# Editing a minibinder against a carboxylic ester hydrolase

The target is a carboxylic ester hydrolase from *Mesorhabditis belari*, possibly just one domain of it.

Target sequence: MRLLFCALLLKVMATGLPQGRLLKDGISAWLGVRYADQPERFQRASLANDWKDEPGNSMDKPAKACPQAKFFPGLETSEDCLFLNVFGPTNPPSASSLLPVIVYIHGGAYKFGSGNEFTVENLGNLSSHDNVIVVTVQYRLSVLGFFYPHFPSSKFHPNLGLDDTHLAIKFISKNIHEFGGDPSQITLIGHSAGACSAHALAISTAVDQGALIFPK

Starting minibinder: MRPELPATAAELRRAIAAGRPQRVRGTRLTVAEFRQLRRWLLRFARTAGKDPDDFVVIRLRPS

All structures and changes in binding described here are computed predictions, not measurements.

## P6V

What happens when the binder's first strand takes the edit P6V? The modelled interaction gets stronger. P6 packs against target H199, whereas valine only grazes H199 and A202, so local contacts do not explain the gain. Valine may suit a strand better than proline does. Elsewhere, binder W40 gains a hydrogen bond to target D130, and binder I58 packs against target L188. The edited design becomes the incumbent, the best so far and the base for the next step.

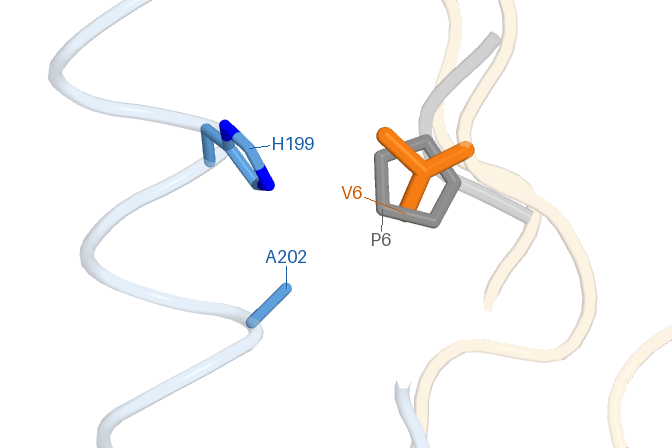
P6V beside target H199 and A202, with the old side chain gray, the new one orange and target residues blue. These views use one predicted model apiece and draw its polar contacts as dashes; the text goes by what most predictions agree on, which may be fewer bonds.

## M1S/K50Y/S63D

How do the loop edits M1S/K50Y/S63D fare? Predicted binding hardly moves. Position 1 trades packing on target I186 for a backbone hydrogen bond to T205. Tyrosine at 50 replaces a salt bridge to target E117 with a hydrogen bond and packing, while still resting on H191. Position 63 loses its hydrogen bond to target Q209. These exchanges may cancel or may each matter little. The incumbent stays.

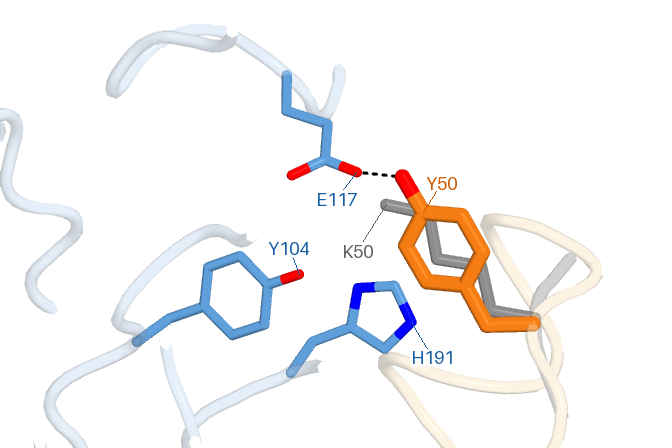
K50Y with target Y104, E117 and H191.

## R43Q/F55W/V57A

What comes of R43Q/F55W/V57A? The result is a large predicted loss. In the binder's second helix, R43 forms a salt bridge with target D130 and packs on L126; neutral glutamine scarcely reaches either. In the fourth strand, tryptophan at 55 keeps target Y104 and H191 and adds I189, while alanine shrinks an already marginal contact at 57. The lost charge pair is a plausible cause, but no edit is tested alone. All are dropped.

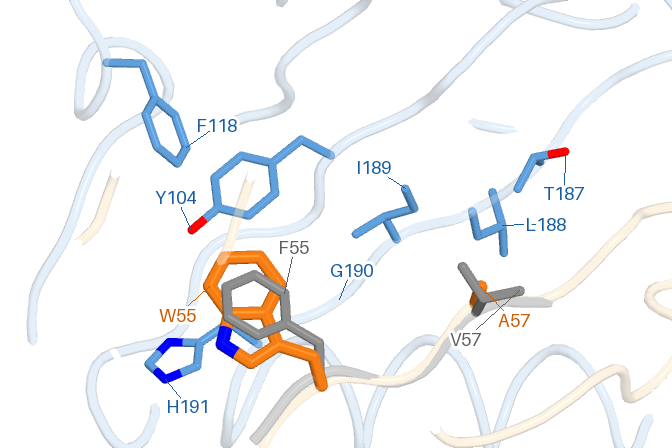
F55W and V57A with target Y104, F118 and the stretch from T187 to H191.

## P3V/P62K

Does P3V/P62K change anything? It brings a predicted gain, and both edits enter the incumbent. The contacts offer no explanation: position 3 packs on target A202 before and after, as does loop position 62 on target S184. Removing another proline from the first strand might help, though this step cannot separate the edits.

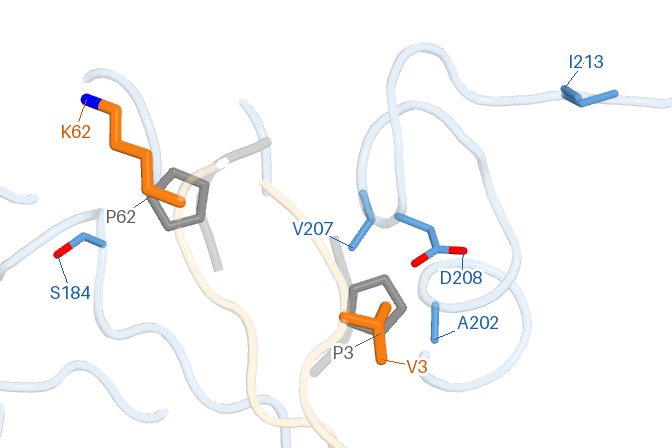
P3V and P62K with target S184, A202, V207, D208 and I213.

## R59P

What does R59P do in the fourth strand? The modelled interaction weakens, so R59 stays. Either side chain only brushes target I186 and T187, but the neighbouring binder residues, 58 and 60, pair with the target through backbone hydrogen bonds. Proline lacks an amide hydrogen and restricts the backbone, so it may distort this strand. Consistent with that, binder I58 stops packing on target L188, although binder V6 and W40 pick up packing elsewhere.

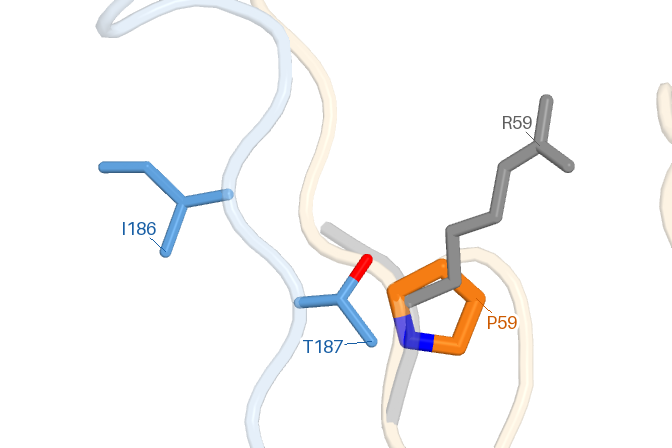
R59P next to target I186 and T187.

## W40N

And W40N, in the second helix? Predicted binding falls sharply. Tryptophan lies across target I102, V132 and T187 and hydrogen-bonds to D130, while asparagine retains only I102. A small polar side chain probably leaves this largely hydrophobic patch poorly covered. Because the edit comes alone, it shows directly how much the prediction depends on W40, which the incumbent keeps.

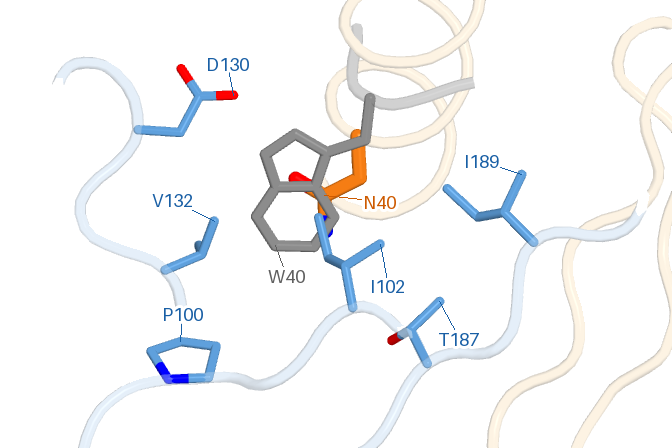
W40N with target P100, I102, D130, V132, T187 and I189.

## E33S/T47V/K50V

Where does E33S/T47V/K50V lead? To a predicted loss, and the edits are set aside. Helix position 33 has no steady target contact either way, and valine at 47 packs on target F118 and N122 as threonine does. Valine at 50 keeps target H191 but cannot form the salt bridge to E117. That may contribute, since the tyrosine tried earlier retains a polar link. Alternatively, valine at 47 may sit poorly in the helix.

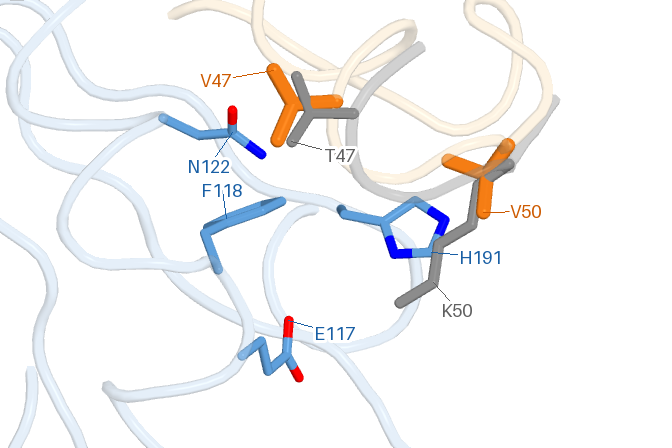
T47V and K50V with target E117, F118, N122 and H191.

## S63D

What about S63D by itself? The prediction is essentially unchanged. In this incumbent the terminal serine has no lasting contact with the target, and aspartate finds none, so the added charge seems to have no partner. Serine remains.

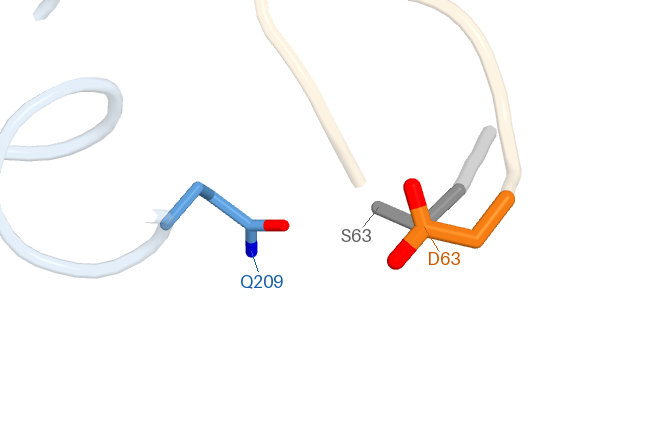
S63D near target Q209.

## F55L/V56R

How does the fourth strand respond to F55L/V56R? The modelled interaction holds about level. Leucine keeps target H191 and adds I189. Arginine preserves the backbone hydrogen bond to target G190, while its packing shifts from A195 to A193 and C196. Meanwhile binder V3 and I58 lose their packing on target A202 and A198, respectively, perhaps offsetting the new contacts. Neither edit is kept here.

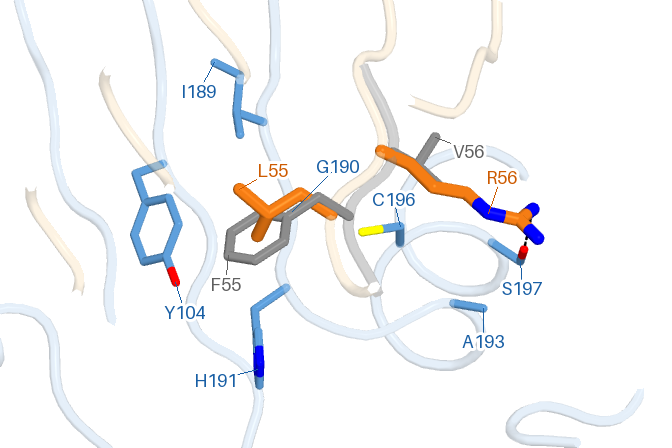
V56R and F55L with target Y104, I189, G190, H191, A193, C196 and S197.

## K62P/S63D

Does K62P/S63D matter? It yields no clear predicted gain or loss, and the incumbent stands. Proline packs on target S184 just as lysine does, and position 63 stays unengaged. Since S63D alone is also neutral, lysine at 62 looks dispensable, which suggests that P3V supplies the earlier gain from P3V/P62K.

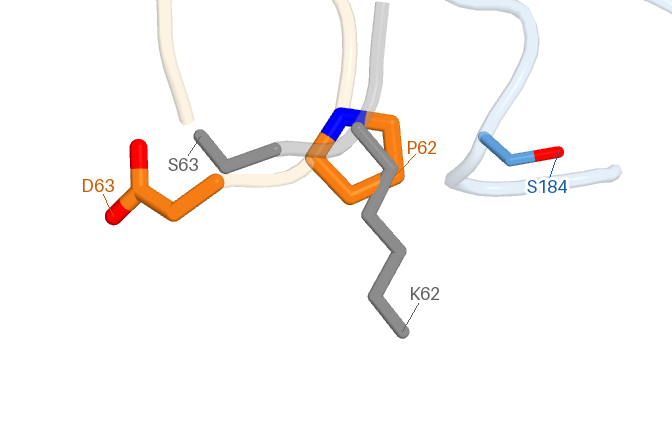
K62P and S63D beside target S184.

## K62R

What is the effect of K62R? Predicted binding stays much the same, so lysine is retained. Arginine keeps target S184 and extends to P183, but added contact with this target loop apparently counts for little.

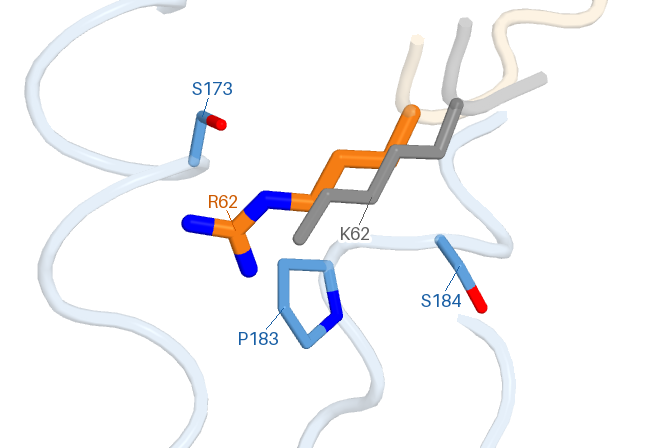
K62R with target S173, P183 and S184.

## R61H

How is R61H received, toward the end of the fourth strand? It gives a predicted loss and is discarded. Both arginine and histidine only skim target S184, so the contacts leave the result unexplained. An effect within the binder itself is possible.

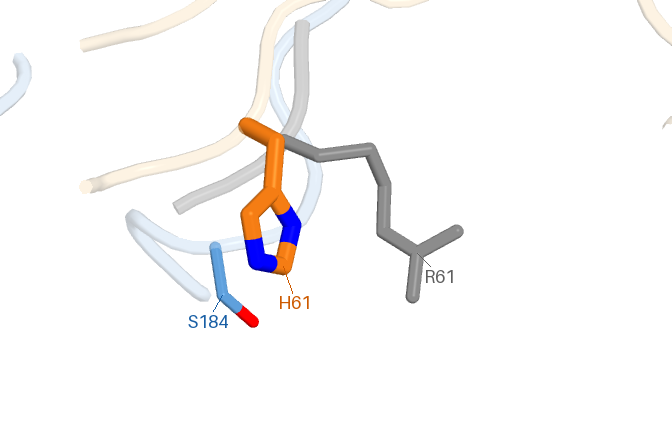
R61H beside target S184.

## F44M/V56R/K62P

What follows from F44M/V56R/K62P? The modelled interaction strengthens, and all three edits pass into the incumbent. In the second helix, methionine at 44 keeps target Y104, F118 and I189 but gives up I102 and L126. Arginine at 56 keeps the backbone bond to target G190 and the packing on A195, and position 62 still rests on target S184. Elsewhere, binder W40 gains packing on target D130 and binder F55 on target I189, while binder K50 loses its salt bridge to target E117.

Flexible methionine may let the helix settle more comfortably. V56R and K62P each appear in earlier neutral steps, which points toward F44M without isolating it.

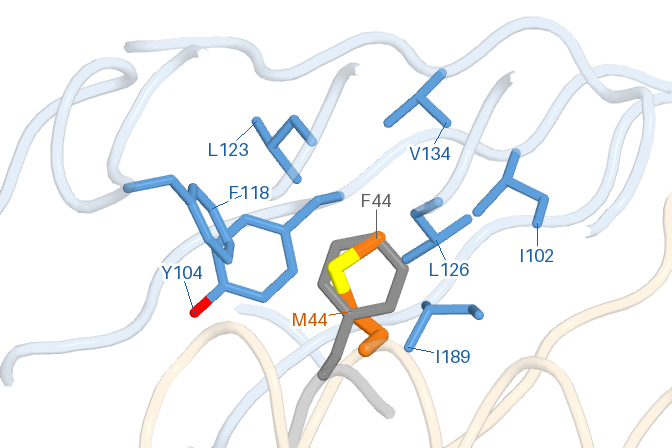
F44M among target I102, Y104, F118, L123, L126, V134 and I189.

## F55L/R59P

What does F55L/R59P do to this design? Predicted binding gets weaker, and the incumbent is unchanged. Leucine holds target I189 and H191 but loses the contact phenylalanine makes with Y104. Position 59 again only brushes target I186 and T187. Proline is the likelier cause, since R59P is unfavorable alone and F55L appears in a neutral step, though the lost aromatic contact could contribute.

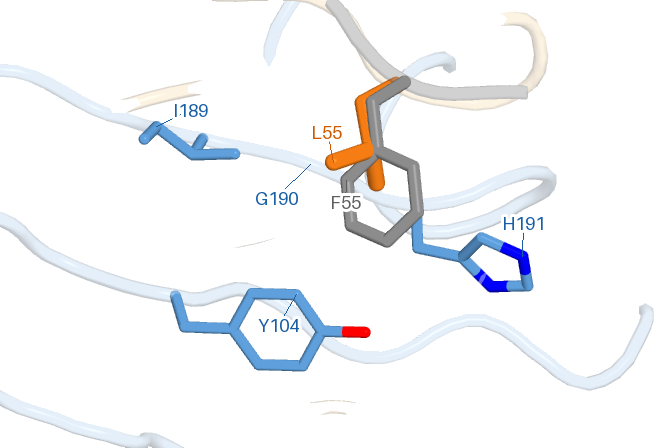
F55L with target Y104, I189, G190 and H191.

## I58V

Does I58V make a difference? Hardly any is predicted, and isoleucine stays. Valine preserves the backbone hydrogen bond to target L188 and the packing on L188 and A198, and also touches A202. Both side chains are branched, hydrophobic and suited to strands, which probably makes them interchangeable here.

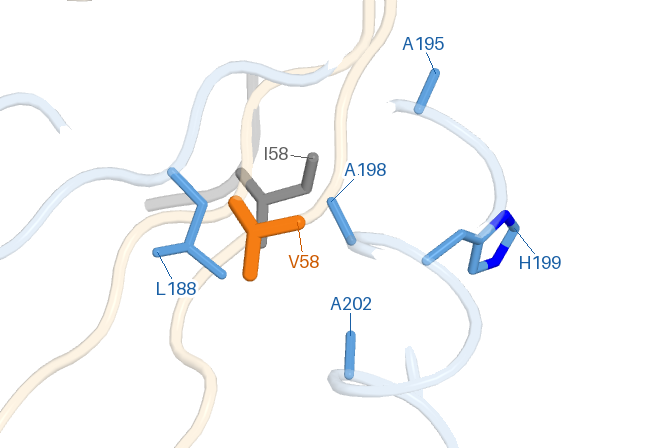
I58V with target L188, A195, A198, H199 and A202.

## What this target wants

The best design overall carries P3V/P6V/F44M/V56R, with position 62 back at its original proline. It shows a large predicted gain over the start, and its interface is modelled with confidence.

Final sequence: MRVELVATAAELRRAIAAGRPQRVRGTRLTVAEFRQLRRWLLRMARTAGKDPDDFRVIRLRPS

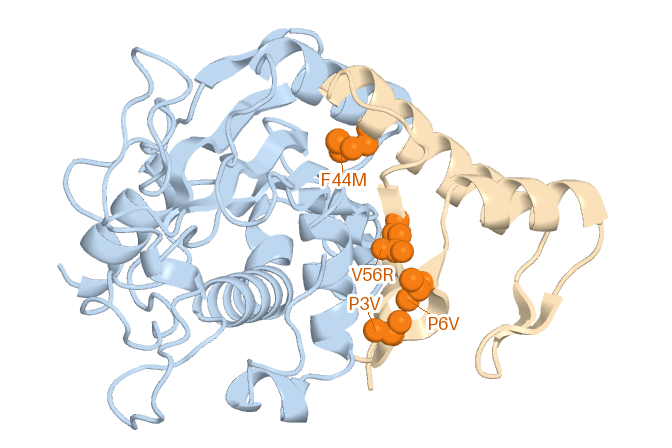
The whole final complex, with the target pale blue, the binder pale orange and side chains that differ from the start as orange spheres.

The predictions favor a binder that pairs a strand with the target and lays a helix alongside. Binder positions 54, 56, 58 and 60 make backbone hydrogen bonds to target S192, G190, L188 and I186, respectively. Along that stretch, the models support phenylalanine at 55, isoleucine or valine at 58, and arginine rather than histidine at 61. In the first strand they prefer valine to proline at 6, and probably at 3.

On the binder's helix, the clearest preference is for a large aromatic at 40, where tryptophan covers the target patch around I102 and V132. Position 44 appears to want a hydrophobic side chain against target Y104, F118 and I189, with methionine in the best design. A positive charge at 43 also seems valuable, pairing with target D130, as binder R39 does in the final model.

The predictions argue against a small polar residue at 40, against proline at 59 and, less certainly, against removing the charge at 43. The substitutions tried at binder positions 62 and 63 appear to offer little, and the best design manages without a salt bridge to target E117.